Our target is an HTH iclR-type domain-containing protein from Asticcacaulis.

Here is its sequence: MIKDTDVQTKSVSGSQTLVRGLMIVEAVASGLVTLNDIAERAGLARSTAYRLASTLVEQGYLSVAPRDAGGGGYRLGDKFLRLSQQANGANG

And here is the starting nanobody, numbered sequentially along the chain: EVQLVESGGGVVQPGGSLRLSCAASGFTVSDFNMYWYRQAAGIERELIASITLDGITKYVDSVKGRFTISRDNSENTMYLQMNSLRAEDTGLYYCASLVFPEDDPSARAYLYWGQGTLVTVSS

Computed backbone of the complex, before any changes:
């Protein structure tokens, strides 16, 4: 159950951090590209979304287009394809 | 205006050392993630080292133990110390930064690149 209007200053727990990271991935997968849109969808302050998205970029779950490749913003990273291929290769 | 300028490349013998610099303007180097990439001829750019805004460093296996990424906030500059250089380290070295304009309504992330500095390792 997600609450979009929670203004309390609660700290983020470990399991909550994982859920929020997955929400960011899903927001990007649905077509959101900007930090503001992603943060709003996930119910996060911008600074929290930035730190979580940056971790996801480092781990390969998100990427950022080069400036000269037309426009910037977040997209899904190649890690999803690589993990799918590893699972198929391990079974094959 | 965000700019990154690399310097410090050159010709060096195997086993030698070089120190690359990436001078940043238009943002503060400790506020954003910073990266070193290299590109050998005919090959895609490869991420080789990174430092997060929190100061956490990472390296690909081929450079781990030989290269050290660091930054100097007073000079607004990132460095790559390269030791024990090998022929396969030859290539163009680029710094890059992932900048998120905090007060920009678009809030798009942009990946900025320098123009590259050439490192040639040959006997």
């Amino acid at each position: 159950m997600i609450k979009d209007t929670d203004v309390q200053t609660k700290s983020v727990s470990g399991s909550q951090t994982l859920v929020r990271g997955l929400m960011i991935v899903e927001a990007v997968a649905s077509g959101l590209v900007t930090l503001n849109d992603i943060a709003e969808r996930a119910g996060l302050a911008r600074s929290t979304a930035y730190r979580l998205a940056s971790t996801l970029v480092e781990q390969g779950y998100l990427s950022v287009a080069p400036r000269d490749a037309g426009g910037g913003g977040y997209r899904l990273g190649d890690k999803f394809l690589r993990l799918s291929q590893q699972a198929n290769g391990a079974n094959g | 205006e965000v700019q990154l300028v690399e310097s410090g490349g050159g010709v060096v013998q195997p086993g030698g050392s070089l120190r690359l610099s990436c001078a940043a303007s238009g943002f503060t180097v400790s506020d954003f993630n910073m990266y070193w990439y290299r590109q050998a001829a005919g090959i895609e750019r490869e991420l080789i080292a990174s430092i997060t805004l929190d100061g956490i460093t990472k390296y690909v296996d081929s450079v781990k133990g030989r290269f050290t990424i660091s930054r100097d906030n007073s000079e607004n500059t990132m460095y790559l110390q390269m030791n024990s250089l090998r022929a396969e380290d030859t290539g163009l070295y680029y710094c890059a930064s992932l900048v998120f304009p905090e007060d920009d309504p678009s809030a798009r992330a942009y990946l900025y690149w320098g123009q590259g500095t050439l490192v040639t390792v040959s006997s």

Every structure and binding outcome here is a prediction, with no measurement behind it.

We begin with two substitutions in the binder's CDR3, R108S and Y110V. R108 rests on target T34 and hydrogen-bonds to the backbone of target G71, while Y110 lies against target G72. With both substitutions in place, predicted binding is worse, so the starting design remains our baseline. The variant cannot be placed reliably, and we cannot say which change is responsible.

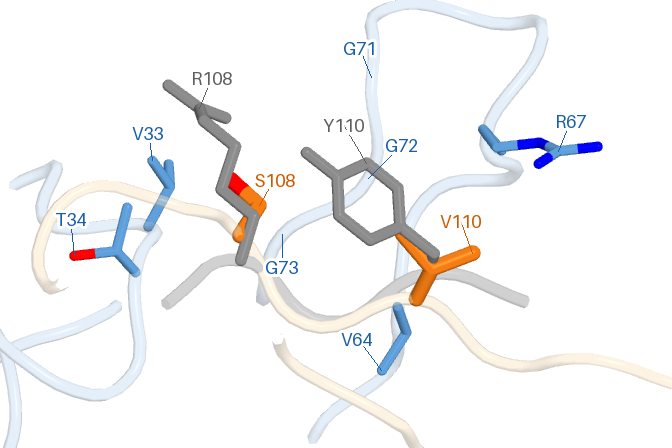
R108S and Y110V near target T34, G71 and G72, with old side chains gray, new ones orange and target residues blue. Only one of the repeated predictions is pictured each time, with dashes for its possible hydrogen bonds; a bond that most other predictions lack is treated as absent in the text.

The next candidate pairs D31V in CDR1 with A107H in CDR3. D31 has no lasting contact, and A107 only grazes target T34, L35, N36 and R46. No effect on affinity is expected. V31 stays free and H107 still skims the surface, so both positions seem peripheral.

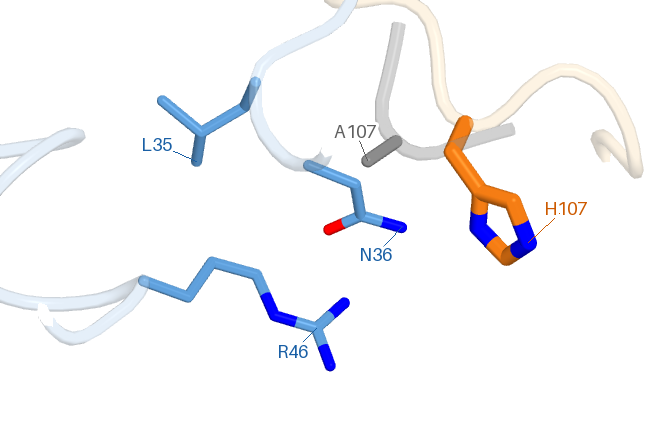
A107H beside target L35, N36 and R46.

Now take D104Y, at a CDR3 position with no stable hold on the target. In the model, this looks like neither a better nor a worse binder than the baseline. The tyrosine finds no partner either, which probably explains why.

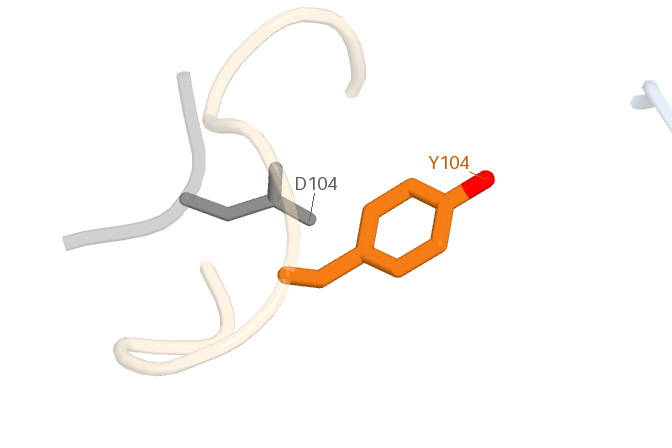
D104Y, with no target residue near enough to draw.

K58T replaces a CDR2 lysine that forms a salt bridge with target E58. The prediction is essentially unaltered binding. Threonine makes no persistent contact, so the bridge appears dispensable, as charge pairs exposed to water often are.

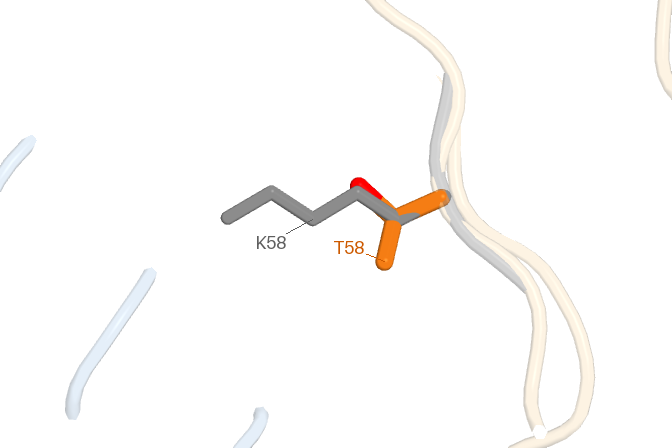
K58T, with the old binder laid onto the new pose.

Y110N, on its own, removes the ring lying on target G72. The modeled complex suggests that binding stays about level with the baseline. Asparagine brushes target V64, R67, G71 and G72, and binder R108 loses its hydrogen bond to target G71. Apparently neither the ring nor that bond is essential in this background.

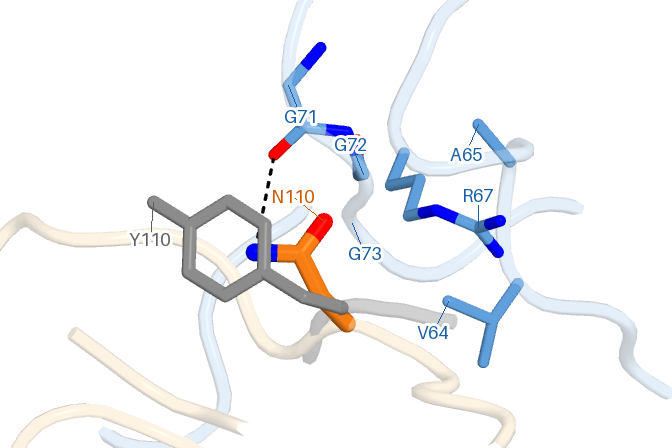
Y110N among target V64, R67, G71 and G72.

In CDR1, consider F32P with N33L. F32 sits against target Y50, and N33 lightly touches target Y50, S54 and E58. Predicted recognition is poorer than in the baseline, and no dependable pose emerges. Proline removes an aromatic ring and constrains the backbone, which may be the cost, though the leucine could contribute.

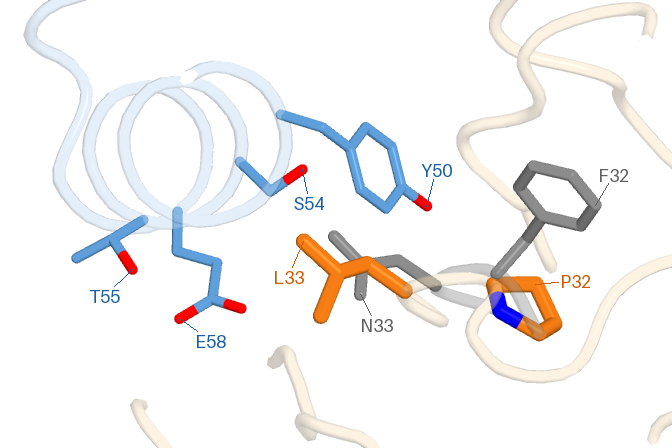
F32P and N33L near target Y50, S54 and E58.

F100L changes a CDR3 phenylalanine that contacts target Y50 and Y74. With leucine in place, the target is predicted to be engaged far better, and this becomes the baseline. L100 settles against target L35 and Y50, and binder L98 gains contact with target S54. Perhaps the smaller, more flexible hydrophobic side chain lets the loop seat better against these helices.

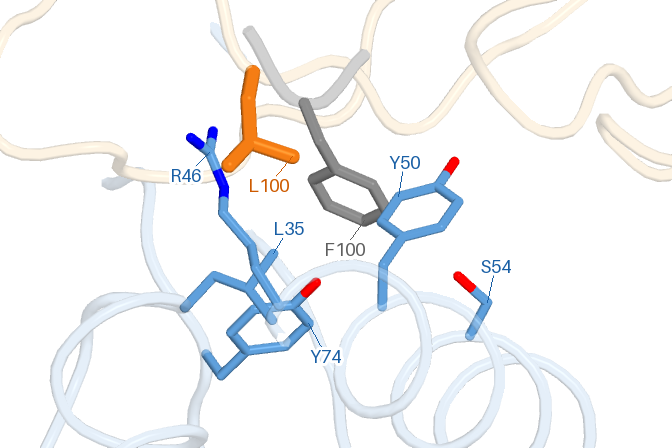
F100L among target L35, Y50, S54 and Y74.

On that baseline come F32Y and L111A. F32 contacts target Y50, while L111, in CDR3, leans on target V64 and forms backbone hydrogen bonds with target A65 and R67. The expected effect on affinity is beneficial, so both are carried forward. Y32 stays on target Y50, and A111 keeps the V64 contact and the A65 bond, but not the R67 bond. Binder L47 now meets target E58, while binder L98 leaves target S54. These contacts do not reveal which substitution earns the gain.

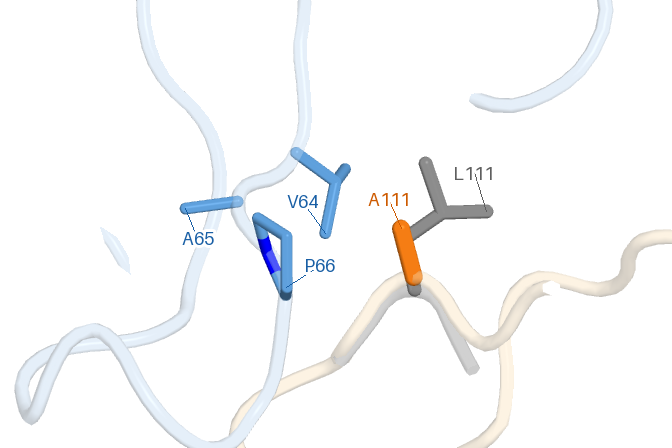
L111A beside target V64, A65 and P66.

Next is Y35R. This CDR1 tyrosine both presses against target E58 and hydrogen-bonds to it. The modeled variant looks like a worse binder than the baseline. You might expect a salt bridge, but arginine only grazes target S54 and E58, suggesting that opposite charge cannot replace the tyrosine's fit.

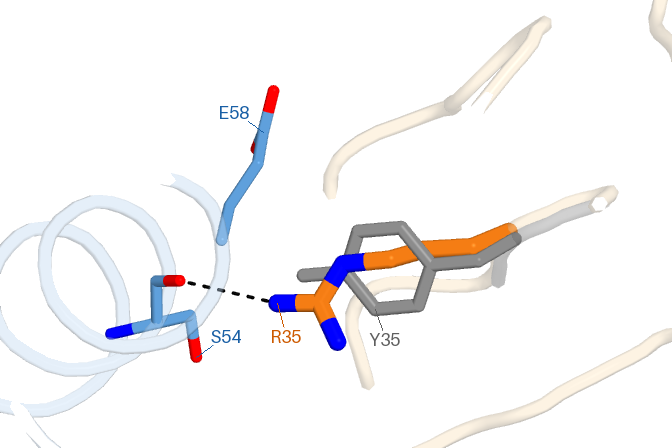
Y35R near target S54 and E58.

Y110S replaces a tyrosine that now lies against target R67 and G72. The model returns greatly impaired binding. Serine holds no steady contact, and the binder adopts a different pose. It may be too short to keep even the light contacts asparagine makes, although the two are tested on different baselines.

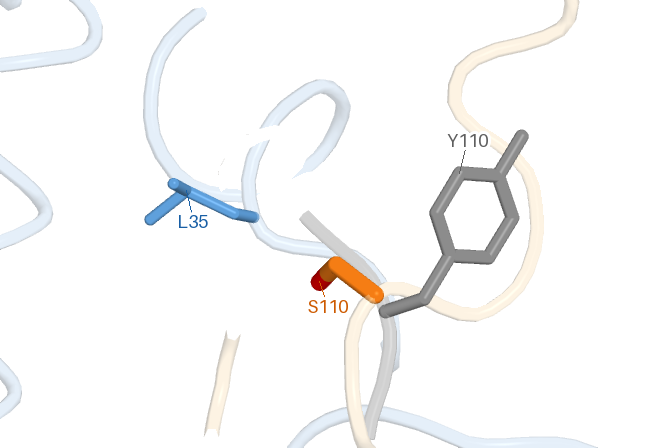
Y110S and target L35, with the old binder laid onto the new pose.

Y35G removes the side chain that contacts and hydrogen-bonds to target E58. The calculation suggests much looser binding than the baseline, with no reliable placement. Glycine plausibly leaves a gap and also makes the backbone more mobile.

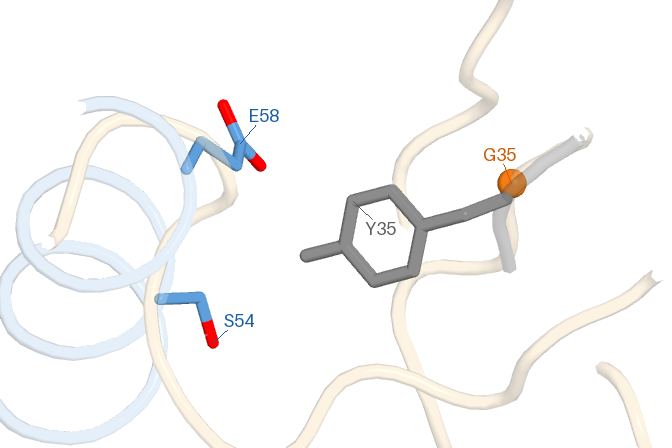
Y35G near target S54 and E58, laid onto the earlier design's pose.

In CDR2, L53D puts a charge where leucine rests on target R51. Predicted recognition roughly equals that of the baseline, which we keep. Aspartate forms a salt bridge with target R51, while binder Y112 loses a hydrogen bond to target R67. The gains and losses may cancel.

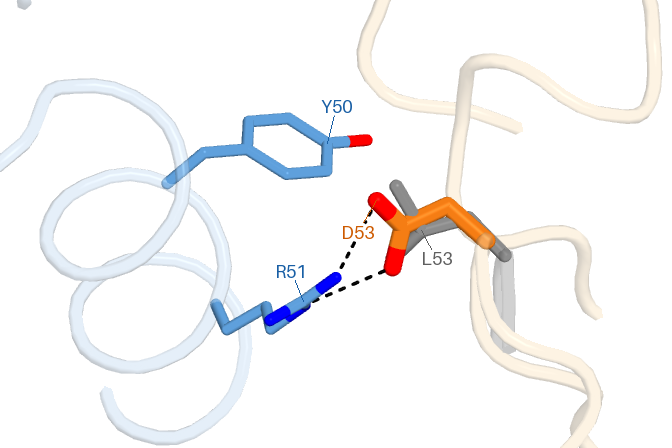
L53D beside target Y50 and R51.

Y35D brings the same acid to the tyrosine position that engages target E58. With aspartate in place, modeled binding is far worse than the baseline, and the pose is uncertain. The likely reason is loss of the tyrosine's contacts, compounded by repulsion between two negative charges.

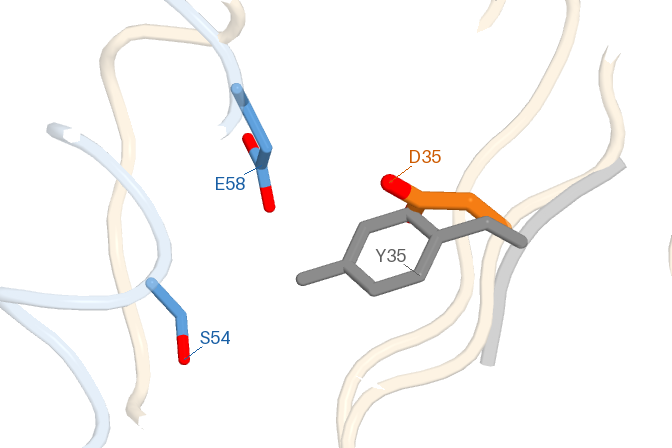
Y35D near target S54 and E58, laid onto the earlier design's pose.

Another candidate combines N33P and P101G. N33 now touches target Y50 and makes a backbone hydrogen bond to it, while P101, in CDR3, just brushes target R67. The expected effect on affinity is strongly detrimental, and no trustworthy pose results. Proline cannot donate a backbone hydrogen bond, and glycine may slacken CDR3, so either could be responsible.

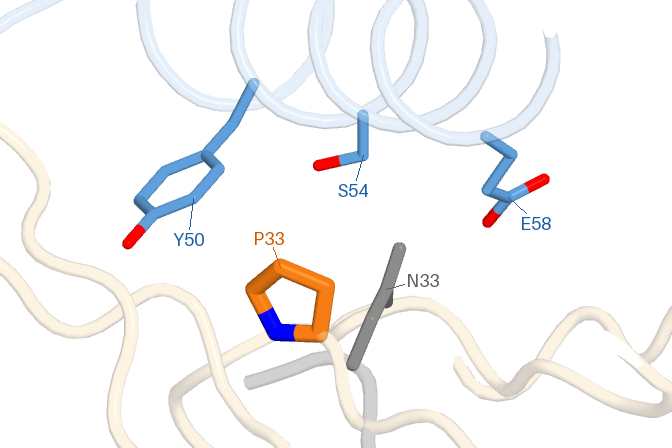
N33P near target Y50, S54 and E58.

Y32L puts leucine in place of the ring resting on target Y50. This variant looks like a much worse binder than the baseline in the prediction. Leucine hardly reaches target Y50. Since phenylalanine and tyrosine both hold that contact, a broad aromatic surface seems to matter here.

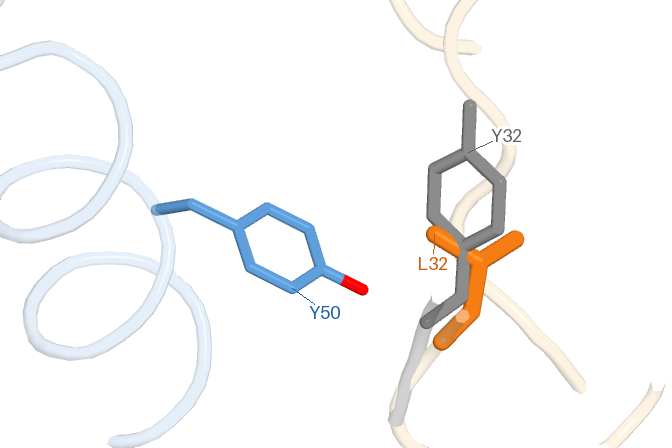
Y32L beside target Y50.

Y35F removes only the hydroxyl from the tyrosine that leans on and hydrogen-bonds to target E58. The model reports severely impaired binding. The ring still touches E58, and binder N33 gains contact with target S54, but the hydrogen bond is gone. That points to the hydroxyl, donating to the carboxylate, as a key part of this contact.

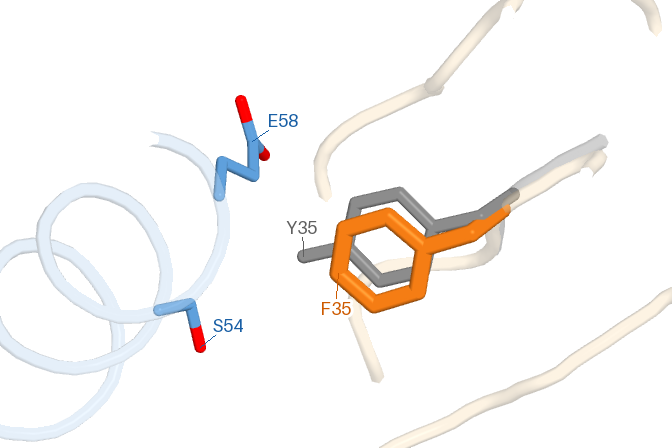
Y35F near target S54 and E58.

A109V enlarges a CDR3 residue that touches target Y74 and pairs its backbone with target G73. The modeled complex suggests tighter binding, making this the baseline. Valine keeps both interactions and may fill the space beside Y74 more fully. Elsewhere, binder L98 and D104 gain packing against target S54 and R67, respectively, while binder L100 loses its packing against target L35 and Y50. The benefit may therefore involve a wider shift of the loop.

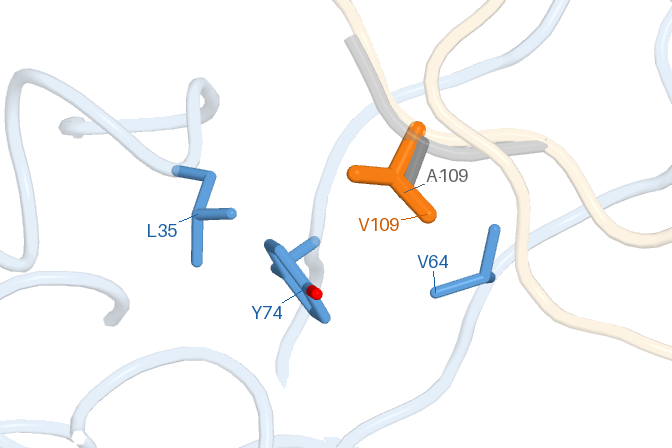
A109V among target L35, V64 and Y74.

L53I moves the branch point of a side chain now touching target Y50 and R51. Predicted recognition is about equal to that of the baseline, so leucine stays. Isoleucine retains only the R51 contact. At target R67, binder A111 gains a backbone hydrogen bond and binder D104 loses its packing, possibly an even trade.

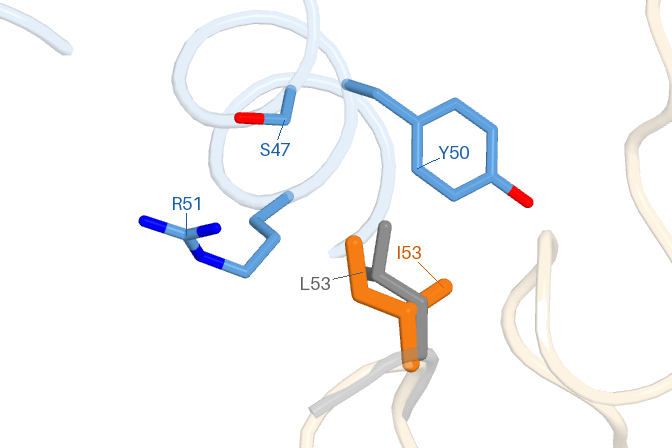
L53I near target S47, Y50 and R51.

The best design of the series carries F32Y, F100L, A109V and L111A, and is predicted to bind far better than the start.

Here is its sequence: EVQLVESGGGVVQPGGSLRLSCAASGFTVSDYNMYWYRQAAGIERELIASITLDGITKYVDSVKGRFTISRDNSENTMYLQMNSLRAEDTGLYYCASLVLPEDDPSARVYAYWGQGTLVTVSS

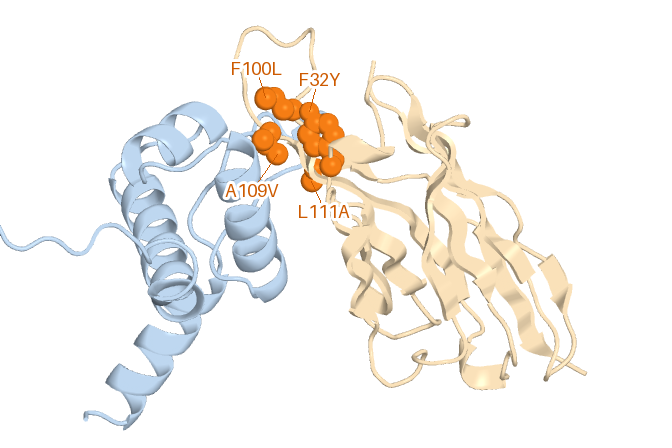
The whole final complex, with the target pale blue, the binder pale orange and side chains that differ from the start as orange spheres.

So what does this target want? Along the helix bearing target Y50 and E58, the predictions favor an aromatic ring at binder position 32 and, most clearly, tyrosine at 35, with its hydroxyl intact. In the best design, binder N33 and L98 also offer backbone hydrogen bonds to target Y50, and L98 covers target S54, V57 and V64. Binder D54 pairs with target R51, while neighboring position 53 accepts leucine, isoleucine or aspartate.

In CDR3, the predictions favor leucine over phenylalanine at 100 and valine over alanine at 109. Binder positions 109 and 111 pair their backbones with the target's loop residues G73 and A65, and alanine suffices at 111. Binder D104, Y110 and Y112 gather around target R67.

The predictions argue against arginine, glycine, aspartate or phenylalanine at binder position 35, leucine at 32 and serine at 110. They also suggest caution with proline at 32 or 33, although each appears only alongside another substitution.